# Nanobody substitutions against a Caballeronia DUF6471 domain-containing protein

Target sequence: MTDAERAWADLASRVARVALTRKDISYAALVEALATIGIAESERAIVSRVSRGTLRLSMLLQILSVGGNRLPRLWLQAFTAVDDWPSAAQAVIRAELSQRSDAVGPPIVTTKELAHRLQSFGAPVTLPTLSAHVASGTMPLALFLQCITALNSRSLDDFIDFEDLLAVAQSKK

Starting nanobody, numbered sequentially along the chain: QVQLVESGGGLVQAEGSLRLSCLVSGDIFNTLPWGWYRQAPGKQREFVARIVFVDYKDYADSVRGRFTISKDNSKKTLYLQMGSLQPEDTAVYYCRLMLSPPYWGQGTQVTVSS

Predicted complex (target, then binder):
């Protein structure tokens, strides 16, 4: 793992931990809450993903939902229009690309342009890899943070200072 | 597990009104999309209305302007206020937590006579 990849994973870990701490949710309580909505995850797996910052965007959405966190306004309509968690993550990514809460119509920033911006951060992501994550809803949270930084999105301001995202993005390695 | 109990259905004359209730057990009521669906005899189950938080609501075109979804977080109850009812609204109505594996209760029968 490169220094840059580690820095983004550390930010992803912070976002997830802030989401839990704001609602005073233990990992044991999270496991029970996820099971209530039909998501079977071991506590060990959850702790590992959160501490290492390797969780997917879809897992952050699960945490926000079962914790009773307020969703970013941009995500509300897109989040409610879907039937499973990968589709919810895909809808959130599309909402960020379009800057519209309905997630309908063409994106304002294409995935090609987004990939170009991400590469200027020194991130190793390729257009095929980015496109696959957007299409499947399997995007790691660490990559999603890079995406919203490149889009100048303030959707996660309640969980992390945008300045901290910018600092990592502007750090050349 | 989340448990859902639908109630408030019945027989009503056309242009009448009914209020359906869905009592929800569990603590995940507030942020996930909750919705109403219906199934008429011989037809597929169809979307009626959904709500996320207290202020974002979406409706099927066939009920927009006539039906109102709401919820009371303190009572853990989802509501569907149905007005200007027509015979084509006759169906079993179900509430559901969206974004979970399919979980359907018994539903509540609404019958609209002409």
């Amino acid at each position: 793992m490169t220094d840059a990849e580690r820095a983004w994973a550390d930010l992803a870990s912070r976002v997830a931990r802030v989401a839990l701490t704001r609602k005073d949710i233990s990992y044991a309580a999270l496991v029970e809450a996820l099971a209530t909505i039909g998501i079977a995850e071991s506590e060990r797996a959850i702790v590992s993903r959160v501490s290492r910052g390797t969780l997917r965007l879809s897992m952050l959405l699960q945490i926000l939902s079962v914790g009773g966190n307020r969703l970013p306004r941009l995500w509300l309509q897109a989040f409610t229009a879907v039937d499973d968690w990968p589709s919810a993550a895909q809808a959130v990514i599309r909402a960020e690309l379009s800057q519209r809460s309905d997630a309908v119509g063409p994106p304002i920033v294409t995935t090609k342009e987004l990939a170009h911006r991400l590469q200027s951060f020194g991130a190793p992501v390729t257009l095929p890899t980015l496109s696959a994550h957007v299409a499947s809803g399997t995007m790691p949270l660490a990559l999603f943070l890079q995406c919203i930084t490149a889009l100048n999105s303030r959707s996660l301001d309640d969980f992390i200072d945008f300045e901290d995202l910018l600092a990592v993005a502007q750090s050349k390695k | 597990q989340v448990q859902l109990v639908e109630s408030g259905g019945g027989l009503v004359q056309a242009e009448g009104s009914l209020r359906l209730s869905c009592l929800v057990s569990g603590d995940i009521f507030n942020t996930l999309p909750w919705g109403w669906y219906r199934q008429a005899p011989g037809k597929q189950r169809e979307f009626v209305a959904r709500i996320v938080f207290v202020d974002y609501k979406d409706y099927a075109d066939s009920v927009r302007g006539r039906f109102t979804i709401s919820k009371d977080n303190s009572k853990k109850t989802l509501y569907l206020q149905m007005g200007s009812l027509q015979p084509e609204d006759t169906a079993v109505y179900y509430c559901r937590l969206m974004l979970s594996p399919p979980y359907w209760g018994q539903g509540t029968q609404v019958t609209v006579s002409s």

All structures and effects on binding here are computational predictions, not measurements.

## Round 1

Are the binder substitutions Y56V and S100N together harmful or helpful to the complex? Harmful, the prediction says. Position 56 in CDR2 loses its aromatic ring, and position 100 in CDR3 gains an amide. Neither the starting design nor the variant docks reliably, so contacts cannot explain the result.

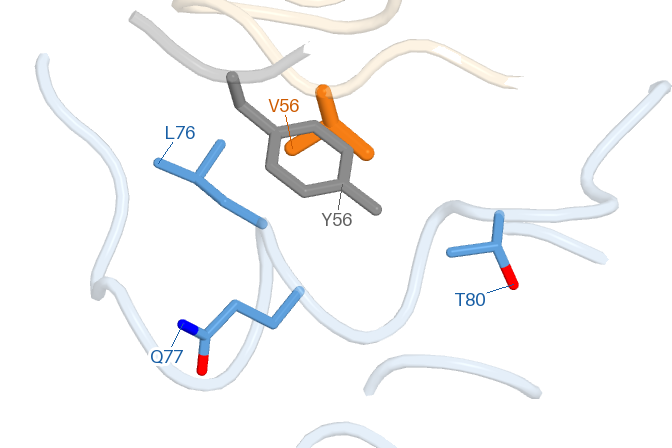
Y56V beside target L76, Q77 and T80, with the old side chain gray, the new one orange and target residues blue. The close-ups each come from a single predicted structure, whose polar contacts are dashed; some don't hold up in repeat predictions, and the text doesn't count them.

## Round 2

Imagine a binder differing from the running best, still the starting design, only by F53M and M98Y. How would its affinity compare? It is predicted to be lower. CDR2 gives up a ring and CDR3 acquires one, but the pose remains too uncertain to say why this loses.

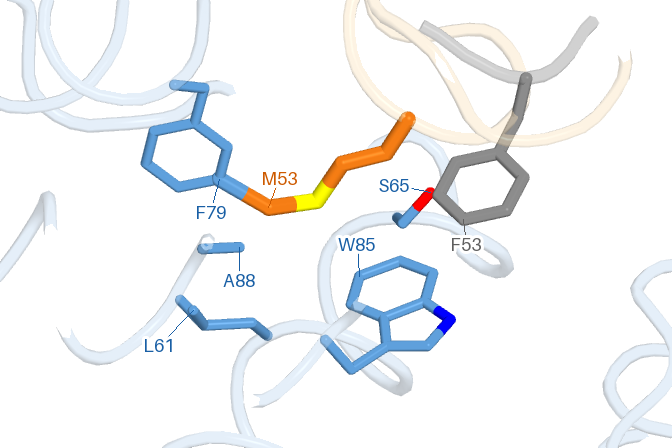
F53M near target S65, F79 and W85, with the old binder laid onto the new pose.

## Round 3

Does the K57T and P102G variant retain less affinity than the running best? No, it is predicted to hold more, and both substitutions are kept. A credible pose appears, although neither T57 in CDR2 nor G102 in CDR3 touches the target consistently. Removing a charge or freeing the backbone from proline's ring may help indirectly.

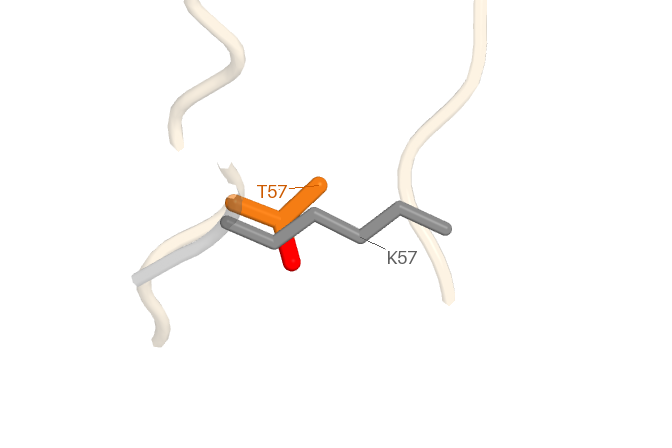
K57T, with no target residue close enough to draw.

## Round 4

Would you expect Y56V with D58G to destabilise the complex? No, it is predicted to be stabilised, and both carry forward. In CDR2, valine rests against target L76 as tyrosine did, while position 58 has no lasting contact before or after. Binder R50 gains a hydrogen bond to the target's V82 backbone, but binder R96 loses its salt bridge to target D83, and binder D27 nears the like-charged target E32. These mixed changes single out neither substitution.

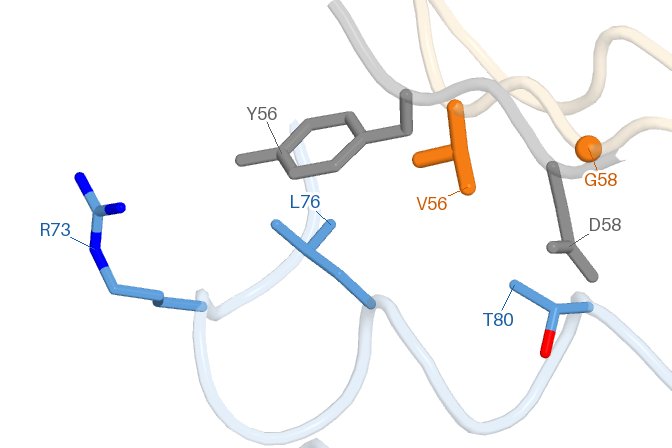
Y56V and D58G with target R73, L76 and T80.

## Round 5

Is T31I with V54I harmful or helpful? It is modelled as harmful. T31 in CDR1 hydrogen-bonds to target S65 and V66 and lies against G68; isoleucine, lacking a hydroxyl, merely brushes S65. Position 54 in CDR2 loses its faint contact with target G68 to R70. The pose shifts, and binder F53 leaves target S65 and F79.

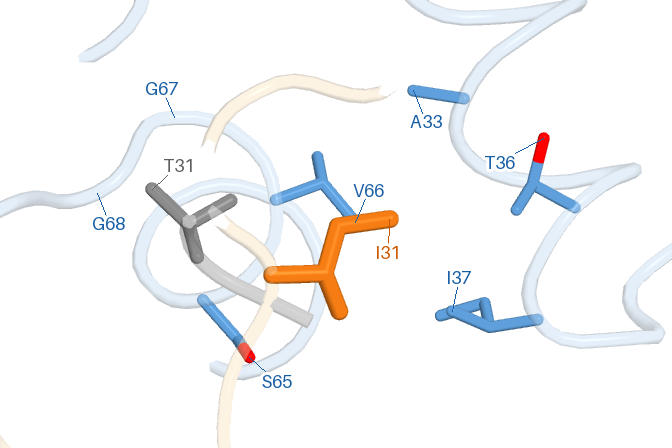
T31I with target S65, V66, G67 and G68.

## Round 6

Suppose the running best receives D55T and S100T. How would its affinity compare? It is predicted to be much lower, and the pose becomes unreliable. D55 in CDR2 had formed a salt bridge with target R70, while S100 in CDR3 hydrogen-bonded to the target's I37 backbone. Either the lost charge or crowding from the added methyl at 100 could be responsible.

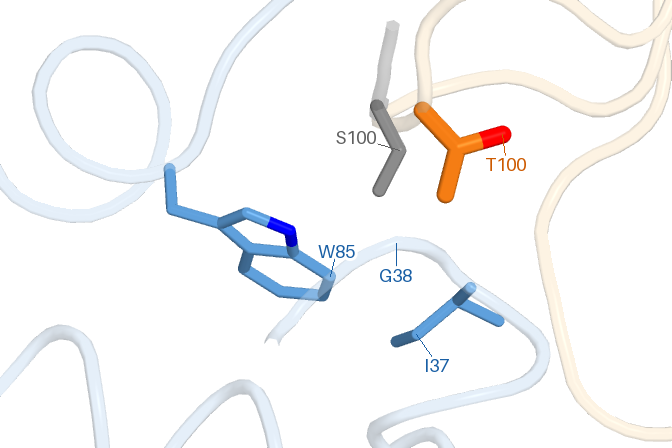
S100T with target I37, G38 and W85.

## Round 7

Does the T31H and L32I variant retain less affinity? Yes, its computed affinity is lower. H31 keeps contact with target G68 but loses threonine's hydrogen bonds. Next door in CDR1, I32 sits more firmly on target I37, S65 and V66 than leucine did. As in round 5, the pose shifts and binder F53 leaves target S65 and F79, which may outweigh that closer fit.

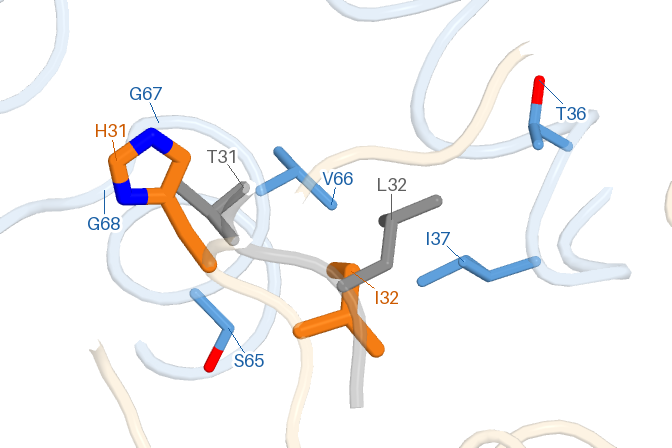
T31H and L32I with target I37, S65, V66 and G68.

## Round 8

Would you expect T31I alone to destabilise the complex? Yes, strongly, according to the prediction. No dependable pose remains. This version of the binder appears to rely on threonine's hydrogen bonds to target S65 and V66, whose backbone a hydrocarbon side chain cannot satisfy.

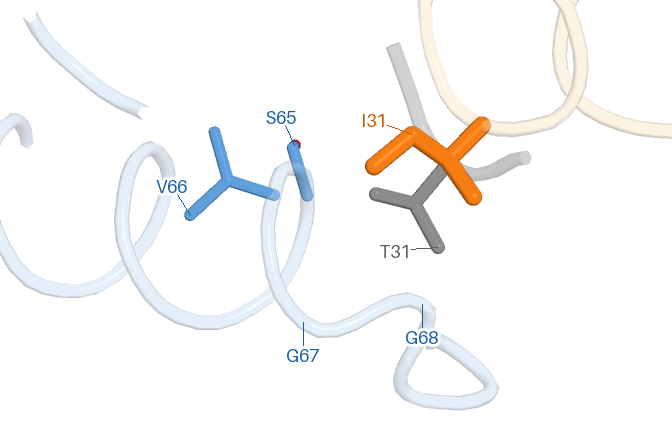
T31I with target S65 through G68.

## Round 9

Is M98G harmful or helpful? It is predicted to be very helpful, and it joins the running best. Methionine in CDR3 made no stable contact, and glycine only grazes target I37, so the benefit probably comes from letting the loop settle differently. Binder R96 regains its salt bridge to target D83 and hydrogen-bonds to that residue's backbone, while binder P33 meets target W85. Binder R50 and L99 give up some contacts.

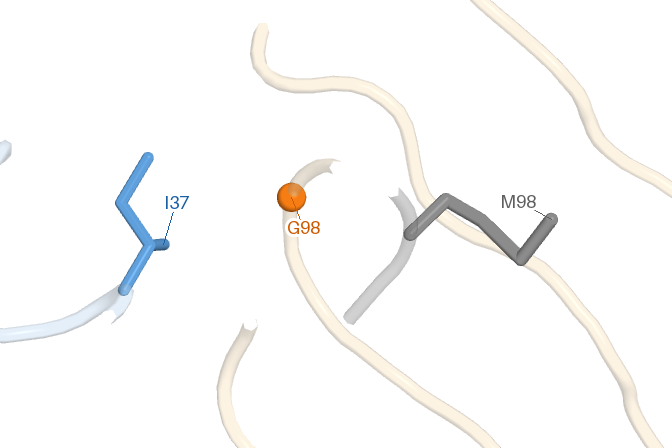
M98G beside target I37.

## Round 10

Imagine adding W34K and S100N. How would affinity compare with the running best? It is expected to be far lower. N100 preserves serine's backbone hydrogen bond to target D83 and its contact with D84, and neither residue at 34 in CDR1 engages the target. Contacts leave the loss unexplained, though position 34 usually faces a nanobody's core, where lysine would fit poorly.

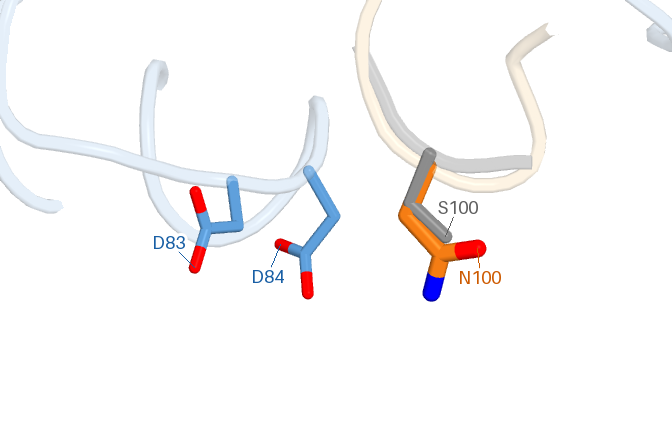
S100N with target D83 and D84.

## Round 11

Does the R96M and L99F variant retain less affinity? Yes, much less is predicted. In CDR3, neutral M96 loses both the salt bridge and the hydrogen bond to target D83. F99 extends leucine's contacts with target D83, D84 and W85 to F79, V82 and A88, yet binder T31, P33 and V56 lose contacts. Lost charge and added bulk may both contribute.

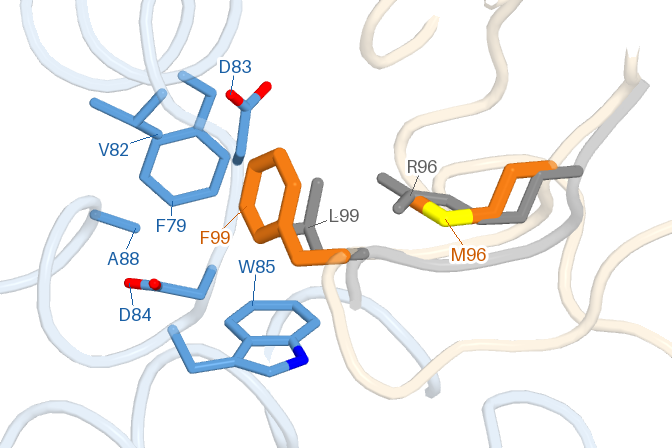
L99F and R96M with target F79, V82 through W85, and A88.

## Round 12

Would you expect R50N with V56I to destabilise the complex? Yes, the modelled loss is large. R50 in CDR2 hydrogen-bonds to the target backbone at T80 and V82 and pairs with D83; the shorter, uncharged asparagine just leans on T80. I56 adds target Q77 to valine's contacts with L76 and T80, apparently without compensating.

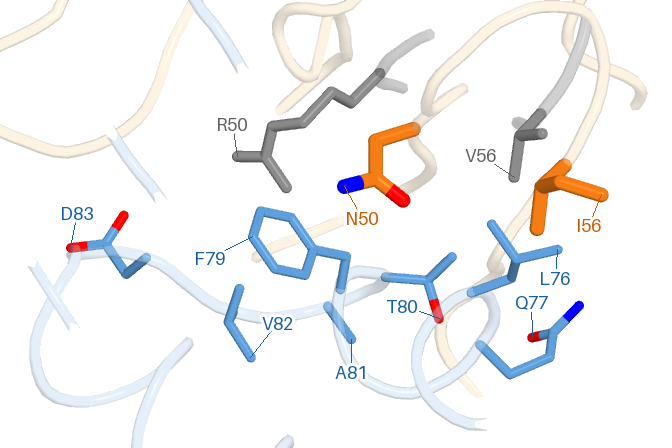
R50N and V56I with target L76, Q77, T80, V82 and D83.

## Round 13

Is R50N with V56E harmful or helpful? It is predicted to be very harmful. N50 only skims target F79 and T80, E56 sets a charge against the nonpolar target L76, and binder Y37 loses its hydrogen bond to target D83. Two large losses sharing R50N suggest that arginine matters, though it is never changed alone.

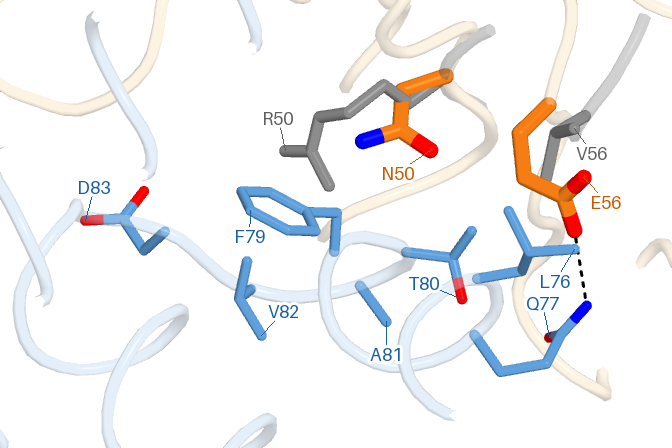
R50N and V56E with target L76, F79, T80 and D83.

## Round 14

Picture a binder differing from the running best only by L99Y. How would its affinity compare? It is computed to be far lower. Tyrosine keeps leucine's partners, reaches target V82 and hydrogen-bonds to the target's F79 backbone. However, binder R96 loses its hydrogen bond to the target's D83 backbone, and binder S100 leaves target D84. The ring may disturb the surrounding loop.

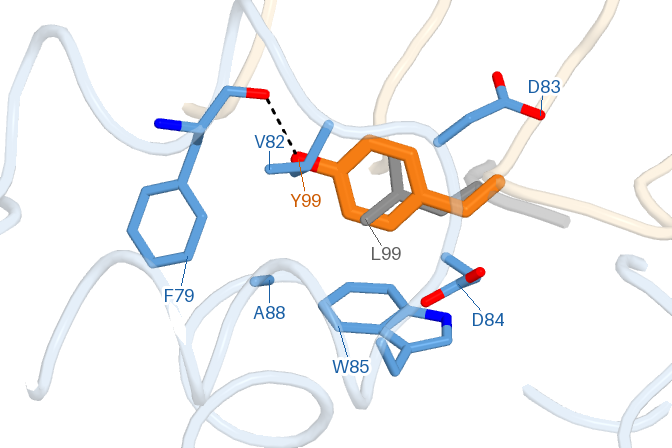
L99Y with target F79, V82 through W85, and A88.

## Round 15

Does the L99N variant retain less affinity? Yes, far less in the prediction. Asparagine still touches target D83, D84 and W85, but binder V2, L32 and P33 lose contacts with target T36, V66 and W85, respectively. Together with the tyrosine result, this suggests that both leucine's size and its nonpolar character suit the spot beside W85.

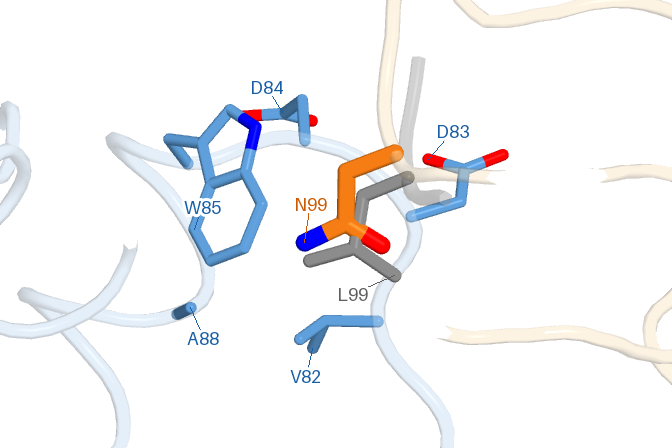
L99N with target D83, D84 and W85.

## Round 16

Would you expect T31I to destabilise the current running best? No, predicted stability stays about the same, and threonine remains. Isoleucine loses the hydrogen bonds to target S65 and V66 but stays against G68, while binder V52, V56 and L99 gain contacts and P33 and F53 lose some. The background differs from round 8 only by M98G, which may make the interface less dependent on T31.

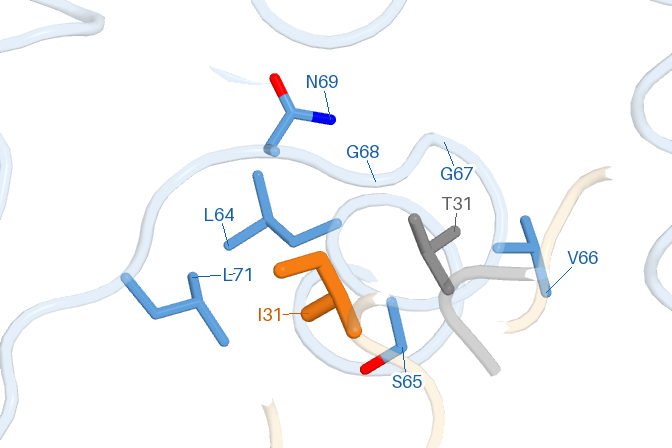
T31I with target L64 through N69, and L71.

## Round 17

Is P101K with G102S harmful or helpful? It is modelled as very harmful. K101 touches target G38 as proline did, but S102 loses glycine's backbone-to-backbone hydrogen bond with target I37, and binder L97 also leaves I37. Proline's rigidity and glycine's freedom may together shape this CDR3 turn.

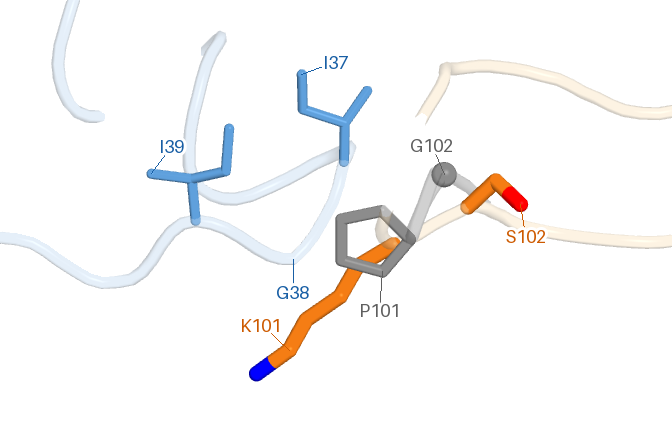
P101K and G102S with target I37, G38 and I39.

## Round 18

Imagine P101L as the only change. How would affinity compare? It is predicted to be far lower. Leucine still meets target G38, while binder Y103 gains target T36 and binder V56 loses target T80. These modest changes hardly explain the drop, suggesting that proline's value lies in holding the loop's shape.

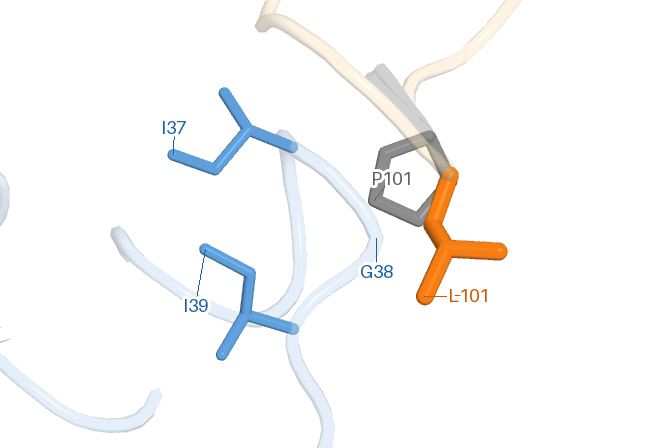
P101L with target I37, G38 and I39.

## What this target wants from a binder

The best design overall comes from round 9 and carries Y56V, K57T, D58G, M98G and P102G. It has a confidently modelled interface and is predicted to bind far better than the start.

Final sequence: QVQLVESGGGLVQAEGSLRLSCLVSGDIFNTLPWGWYRQAPGKQREFVARIVFVDVTGYADSVRGRFTISKDNSKKTLYLQMGSLQPEDTAVYYCRLGLSPGYWGQGTQVTVSS

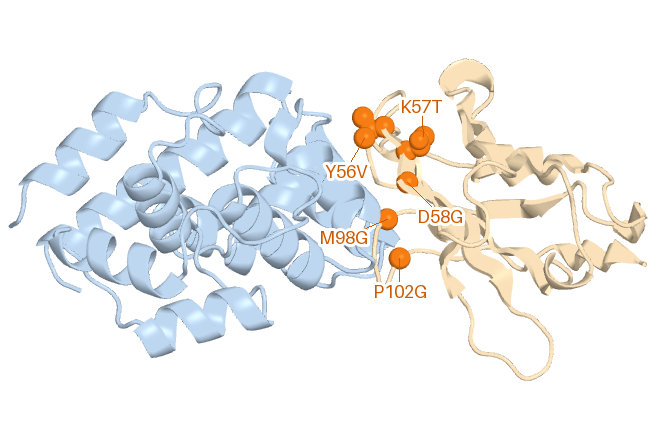
The final complex, with the target pale blue, the binder pale orange and side chains that differ from the start as orange spheres.

The predictions favor arginines at binder positions 50 and 96, which pair with target D83 and hydrogen-bond to nearby backbone, supported by binder Y37. In CDR3 they favor glycine at 98, leucine at 99 against target D83 to W85, and proline and glycine at 101 and 102 beside target G38 and I37.

Nonpolar contacts complete the modelled interface: binder L32 and L97 on target I37, P33 on W85, V52 on F79, F53 on L71 and V56 on L76. Binder T31 supplies a hydroxyl for the target's S65 and V66 backbone, although isoleucine is tolerated once G98 is present.

The predictions argue against a ring or an amide at 99 and against replacing P101. With less certainty, because the substitutions came in pairs, they also discourage removing either arginine, putting lysine at 34 or adding a side chain at 102. Extra contacts alone do not ensure better predicted binding.